The target is a DUF192 domain-containing protein from a Gemmatimonadota bacterium.

Target sequence: MKIVHWPFTIILAIGSVLGTARDSRFVAQSSLTQVGTALVILDNDTITAEVAATSEERSKGLMDREEVPDGTGMLFTFEREAMRTFWMQDTLVDLDIAFLDASMTIIDIQEMESGSSQIYESSGPAKFALEVPKGWFAEHHIMIGSRAKIVFL

Starting minibinder sequence: PAIDEDADNLLDRAFLAMLELVKKYFKKEGLKIDEDLYELYPEAYKELKEIQEENEKHGIEFSDEEIKELAEKYAKKVIEKYLEIKKKQ

In silico complex, binder last:
Amino acid sequence: MKIVHWPFTIILAIGSVLGTARDSRFVAQSSLTQVGTALVILDNDTITAEVAATSEERSKGLMDREEVPDGTGMLFTFEREAMRTFWMQDTLVDLDIAFLDASMTIIDIQEMESGSSQIYESSGPAKFALEVPKGWFAEHHIMIGSRAKIVFL
Amino acid sequence: PAIDEDADNLLDRAFLAMLELVKKYFKKEGLKIDEDLYELYPEAYKELKEIQEENEKHGIEFSDEEIKELAEKYAKKVIEKYLEIKKKQ
């Protein structure tokens, strides 16, 4: 049995230079900018959504974004159905929000004005929330009762 | 952004609890929620955020009871400021 020692890089003088774990094995595309992306399909229309799945991500939401391009948005995911509370603190663009139950059915749609301190509560228990640019749901004829398909990438 | 009662942090839990207490007070007193009330929320949120940040520096976690007490304190502050505004109107 051979025991392979990794030289931890192992060079004493390397304090200022990373021993590159010469990791010729990365083919890493910087897909980290796309970590937590989902396609939210509603009828024949699709939102490419950033996913907010941790409490930190959900609390930040789309704060400080100067734009949210048409066809994009944010999908908030929760571990269980519950009444949900949102606001537009530090949010620079007008958004509409849809609340979805565990069956991915829209139960509520609300309009939210940029920079408002108003409190927006779901009308019933939701497991998902989808924020989109203002007017997107209406333009695409998406209504309460519409069922989404969500594809996490 | 969401204000999430399932969050593991003081800020969202205390702020959401404060909002519920203020809403309950307004319903009990027959008061209509308006822009004067909404304008008081950012400062309350900021103060709760500062409390969270300071206690995180010291590794301090808050119990459910302590979060409730904090929410009650800030609900009272918000309501008192609101009533002062309406008295001047």

All structures and binding effects here are model predictions, and experiments might show otherwise.

## Mutant 1

The first mutant is p.Pro1Tyr/p.Asp6Tyr. In the binder's N-terminal loop, Pro1 rests against target Ser59, Lys60, Met63, Trp87 and Met88, while Asp6 forms salt bridges with target Arg80 and Arg84. Predicted binding is greatly reduced, and the starting design remains the running best. The mutant cannot be placed reliably on the target, so its contacts are unknown. Losing the acidic partner of two arginines is one plausible cause.

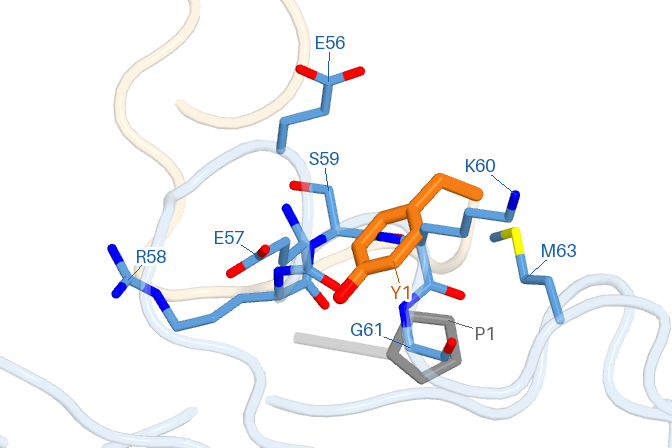
The p.Pro1Tyr mutation overlaid on the earlier pose near target Ser59, Lys60 and Met63, with the old side chain gray, the new one orange and target residues blue. Dashes in these pictures mark polar contacts in a single prediction; the description keeps to bonds found in a majority of the models.

## Mutant 2

In p.Asp4Trp/p.Pro42Gln, the outgoing Asp4 pairs with target Arg58 and Arg84 and touches Phe78; Pro42, in helix 2, lies against target Ser117. The modelled interaction is severely weakened, and both mutations are dropped. Again no dependable binding mode emerges. Tryptophan cannot replace the aspartate's charge, although the proline's removal may also matter.

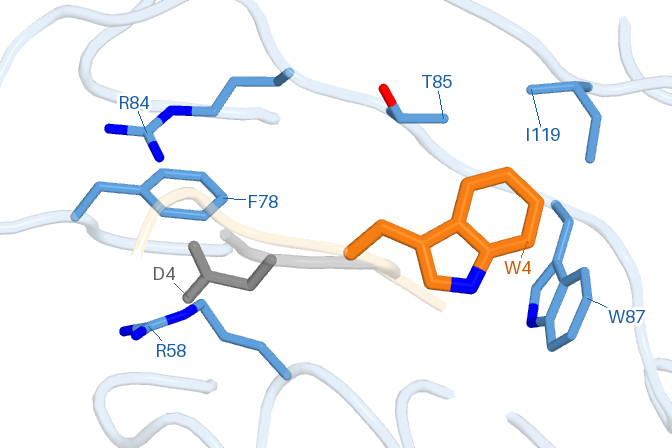
The p.Asp4Trp mutation with target Arg58, Phe78 and Arg84.

## Mutant 3

The p.Glu5Pro/p.Ala7Ser mutations alter loop residues Glu5, which has no persistent target contact, and Ala7, which grazes target Ser55. The variant is expected to gain affinity and becomes the running best. Pro5 just reaches target Arg84, and Ser7 still only brushes Ser55. These contacts explain little, but proline may stiffen the loop in a shape suited to binding.

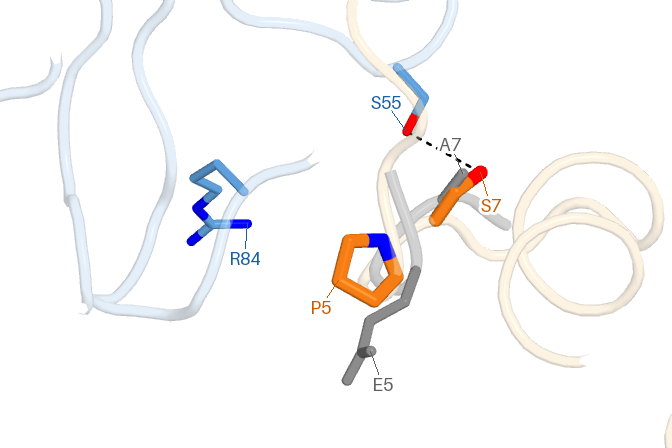
The p.Glu5Pro/p.Ala7Ser mutations with target Ser55 and Arg84.

## Mutant 4

Next is p.Pro1Phe/p.Asp8Pro/p.Asn55Leu. Pro1 contacts target Ser59, Met63, Trp87 and Met88, whereas loop residue Asp8 and helix 2 residue Asn55 make no lasting contact. Engineered into the running best, the mutations tighten predicted binding and are carried forward. Phe1 keeps the backbone hydrogen bond to target Trp87 and trades Met88 for Gln89. Pro8 skims target Ser55, Leu55 stays off the interface, and binder Pro42 gains contact with target Trp87 and Gln89. Better packing or a stiffer loop could be responsible.

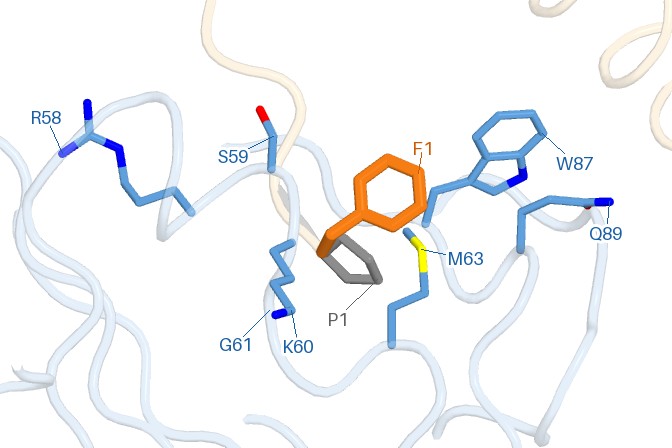
The p.Pro1Phe mutation with target Ser59, Met63, Trp87 and Gln89.

## Mutant 5

The p.Phe1Arg/p.His58Lys mutations replace Phe1, which lies against target Ser59, Met63, Trp87 and Gln89, and His58, a helix 2 residue outside the interface. According to the prediction, this variant binds better than the running best, which it replaces. Arg1 keeps the backbone bond to target Trp87, forms a salt bridge with Asp90, and hydrogen-bonds to the backbones of Ser59 and Gln89; its own backbone bonds to target Glu131. Lys58 makes no stable contact. The polar network probably outweighs the accompanying losses, including the bridge from binder Asp4 to target Arg84, though the two mutations are not tested separately.

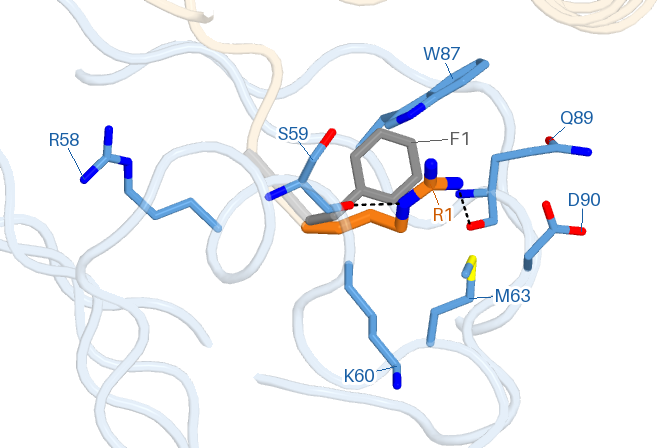
The p.Phe1Arg mutation with target Ser59, Trp87, Gln89 and Asp90.

## Mutant 6

The p.Arg1Phe/p.Glu20Arg mutant exchanges Arg1, the partner of target Asp90, and Glu20, a helix 1 residue now without regular target contact. The computed verdict is a loss, so the running best stands. The binder shifts, Phe1 resumes its earlier packing, and Arg20 finds no partner. Binder Asp4 recovers its bridge to target Arg84, but this apparently cannot make up for the polar bonds that phenylalanine is unable to form.

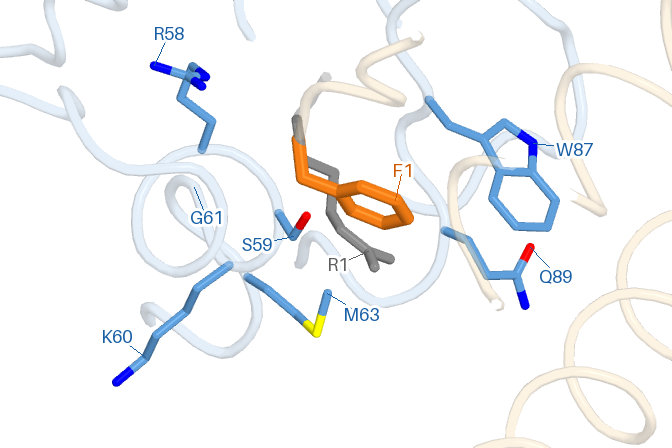
The p.Arg1Phe mutation near target Ser59, Met63 and Trp87, with the old binder overlaid on the new pose.

## Mutant 7

In p.Ala2Met/p.Glu39Gln, the original Ala2 sits against target Arg58, Phe76 and Phe86, with a backbone hydrogen bond to Arg58. Glu39, in helix 2, grazes target Ser117. Predicted binding is reduced, and neither mutation is kept. Met2 additionally reaches target Phe78, and Gln39 remains marginal, but binder Arg1 loses its bonds to target Gln89, Asp90 and Glu131. The longer side chain may gain packing at the cost of displacing its neighbor.

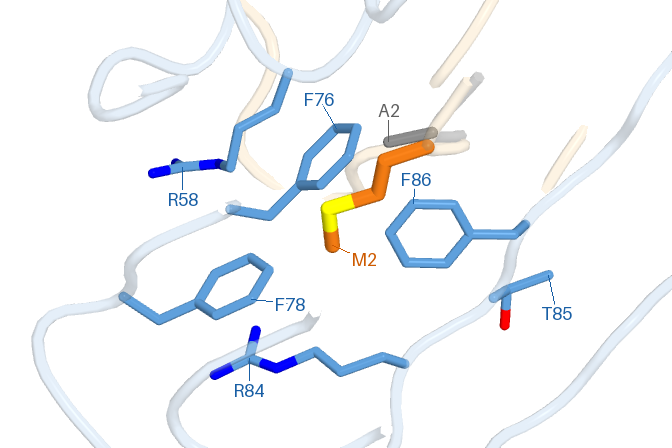
The p.Ala2Met mutation near target Arg58, Phe76, Phe78 and Phe86, with the old binder overlaid on the new pose.

## Mutant 8

The p.Arg1Phe/p.Asp12Asn/p.Tyr82Trp mutant changes Arg1, with its polar network; Asp12 in helix 1, hydrogen-bonded to target Ser59; and Tyr82 in helix 3, off the interface. The modelled interaction is greatly weakened, and the mutant is discarded. The binder repositions, Phe1 lacks the bridge to target Asp90, Asn12 scarcely reaches Ser59, and Trp82 makes no stable contact. The drop exceeds that of mutant 6, suggesting an added cost at position 12 or 82.

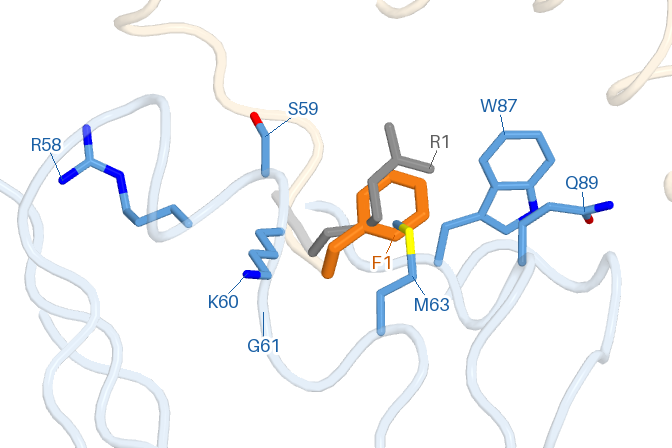
The p.Arg1Phe mutation near target Ser59, Trp87 and Gln89, with the old binder overlaid on the new pose.

## Mutant 9

Both p.Tyr41Arg/p.Pro42Gln mutations lie in helix 2, where Tyr41 touches target Ile119 and Pro42 touches target Gln89 and Ser117. The variant is expected to lose much affinity and is set aside. Arg41 still meets Ile119 and Gln42 hydrogen-bonds to Gln89, but the binder moves and its Tyr38 leaves Ile119. This patch may suit rigid rings better than flexible polar chains.

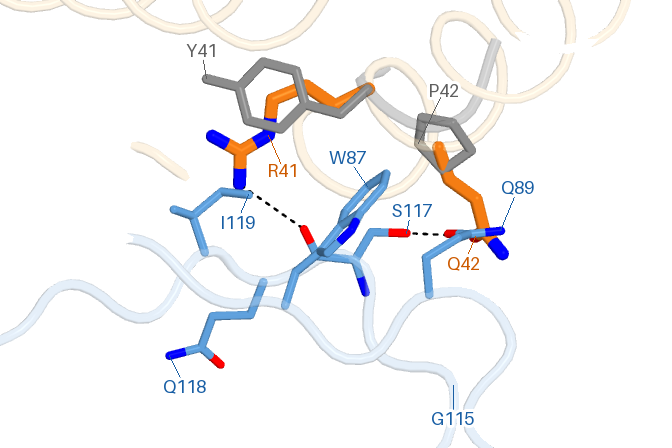
The p.Tyr41Arg/p.Pro42Gln mutations with target Gln89, Ser117 and Ile119.

## Mutant 10

The p.Ile3Val/p.Ser7Ala mutations trim two loop residues. Ile3 lies against target Thr85 and Trp87 and pairs with the Thr85 backbone; Ser7 lightly touches target Ser55. Introduced into the running best, they sharply loosen predicted binding and are not retained. Val3 keeps the same partners and Ala7 brushes target Ser55 and Ser59, although the pose changes. The contacts do not account for so large a drop.

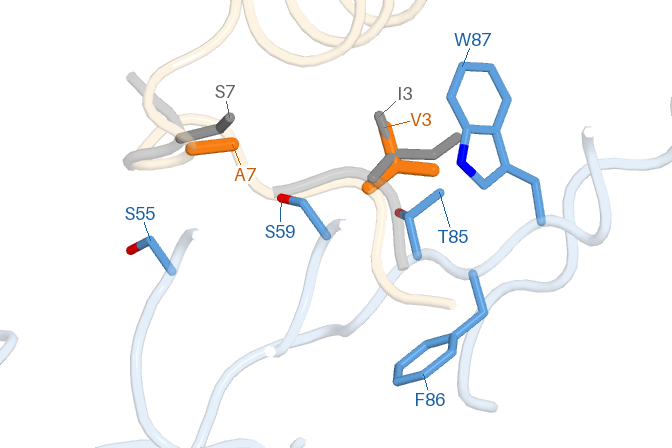
The p.Ile3Val/p.Ser7Ala mutations near target Ser55, Thr85 and Trp87, with the old binder overlaid on the new pose.

## Mutant 11

In p.Glu39Gly/p.Ala71Gly, glycines replace Glu39, at the edge of target Ser117, and Ala71, a helix 3 residue outside the interface. According to the prediction, the variant binds better, and it becomes the running best. Gly39 remains in faint contact with Ser117, and Gly71 has no steady partner. The contacts leave the gain unexplained, and glycine ordinarily destabilizes helices.

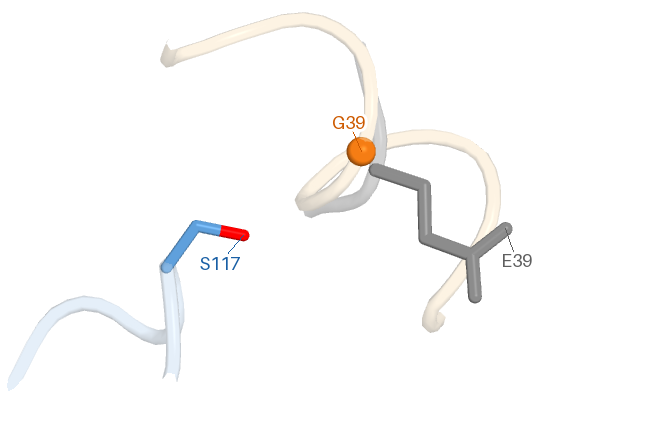
The p.Glu39Gly mutation with target Ser117.

## Mutant 12

The p.Asp4Met/p.Glu61Leu mutant replaces Asp4, salt-bridged to target Arg58, and Glu61, a loop residue with no sustained target contact. The computed verdict is a large loss, leaving the running best unchanged. Met4 lies against target Arg58 and Phe78, while Leu61 stays off the interface. Binder Arg1 also loses its bonds to target Gln89, Asp90 and Glu131. As in mutant 2, hydrophobic bulk seems a poor substitute for the charge at position 4.

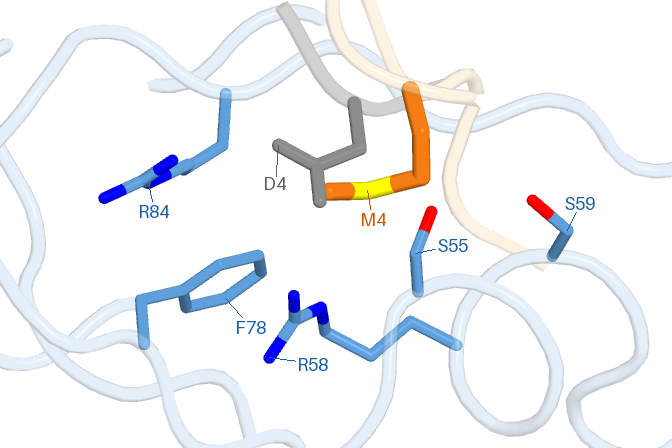
The p.Asp4Met mutation with target Arg58, Phe78 and Arg84.

## Mutant 13

In p.Asp6Glu/p.Pro42Ile, the outgoing Asp6 pairs with target Arg80, and Pro42 contacts target Gln89 and Ser117. Predicted binding is greatly reduced, and both mutations are dropped. Glu6 preserves the salt bridge, but Ile42 loses Gln89, the binder shifts, and its Arg1 separates from target Gln89, Asp90 and Glu131. Charge alone appears insufficient: the longer acid, the missing proline or both may disturb the fit.

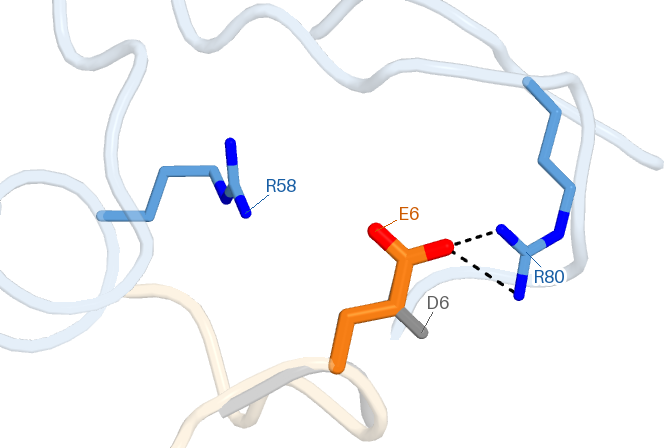
The p.Asp6Glu mutation near target Arg58 and Arg80, with the old binder overlaid on the new pose.

## Mutant 14

The p.Asp6Asn/p.Leu19Glu/p.Tyr45Leu mutations affect Asp6, paired with target Arg80; Leu19 in helix 1, against target Ile119; and Tyr45 in helix 2, against target Trp87. The modelled interaction is severely weakened, and none is kept. Asn6 loses the salt bridge, Glu19 approaches the like-charged target Glu121, and Leu45 touches Trp87 and Ile119. In the altered pose, binder Phe15 and Leu16 leave target Trp87 and Thr85. Charge repulsion and lost packing probably add to the cost of the missing bridge.

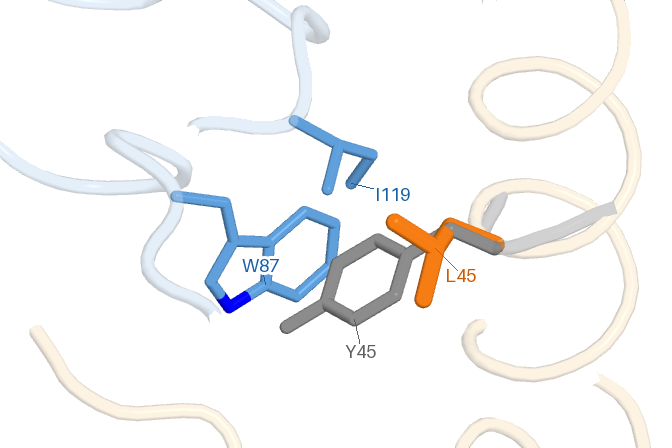
The p.Tyr45Leu mutation near target Trp87 and Ile119, with the old binder overlaid on the new pose.

## Mutant 15

The p.Ile3Met/p.Tyr38Leu mutant replaces Ile3, against target Thr85 and Trp87, and Tyr38, a helix 2 residue that contacts target Ser117 and Gln118 and bonds to Ser117 through its backbone. The variant is expected to lose much affinity and is discarded. Met3 keeps the partners of isoleucine, whereas Leu38 retains only Gln118. The lost Ser117 contacts may be responsible, as may a poorer fit of the unbranched methionine.

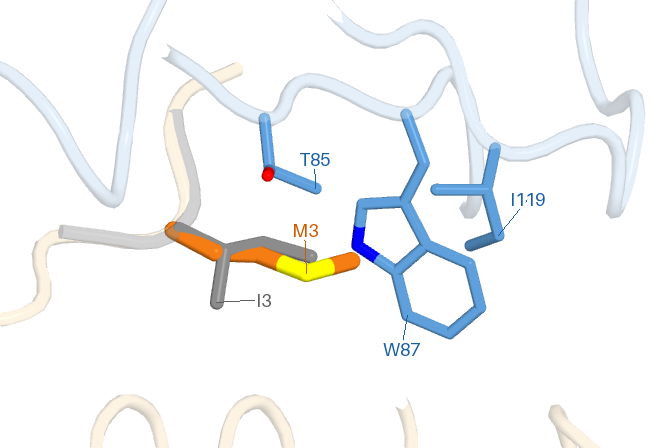
The p.Ile3Met mutation with target Thr85, Trp87 and Ile119.

## Final design and target preferences

The best design overall is mutant 11, which has a confidently modelled interface and far better predicted binding than the start. It carries p.Pro1Arg/p.Glu5Pro/p.Ala7Ser/p.Asp8Pro/p.Glu39Gly/p.Asn55Leu/p.His58Lys/p.Ala71Gly.

Final sequence: RAIDPDSPNLLDRAFLAMLELVKKYFKKEGLKIDEDLYGLYPEAYKELKEIQEELEKKGIEFSDEEIKELGEKYAKKVIEKYLEIKKKQ

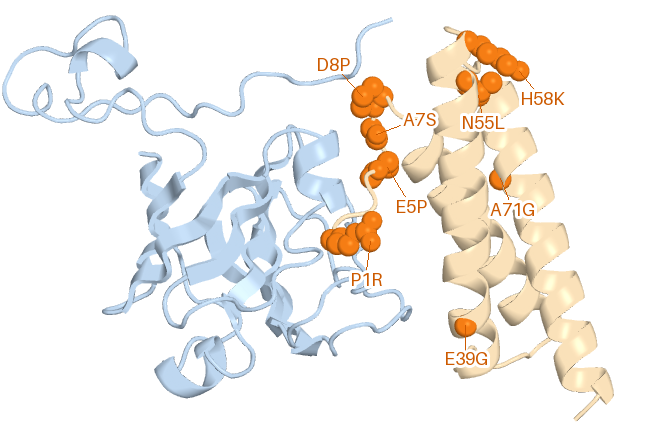
The final complex, with the target pale blue, the binder pale orange and side chains that differ from the start as orange spheres.

The predictions favor an N-terminal loop whose first three residues pair with the backbones of target Trp87, Arg58 and Thr85. Its preferred side chains are arginine at position 1 for target Asp90, a small alanine at 2 beside target Phe76 and Phe86, and isoleucine at 3. Aspartates at 4 and 6 meet target Arg58 and Arg80, Ser7 hydrogen-bonds to target Ser55 in the final model, and prolines at 5 and 8 may steady the loop.

On the helices, the favored design keeps hydrophobic or aromatic side chains: Phe15 and Tyr45 against target Trp87, Leu16 against Thr85, Leu19 and Tyr41 against Ile119, and Tyr38 and Pro42 against Ser117. Binder Lys23 complements target Glu121.

Because mutations come in groups, individual preferences remain inferences. The predictions argue against removing the loop's aspartates, enlarging position 2, replacing Pro42 or the interface tyrosines, or placing an acid near target Glu121. Even conservative changes at positions 3 and 6 appear only in mutants predicted to bind far worse.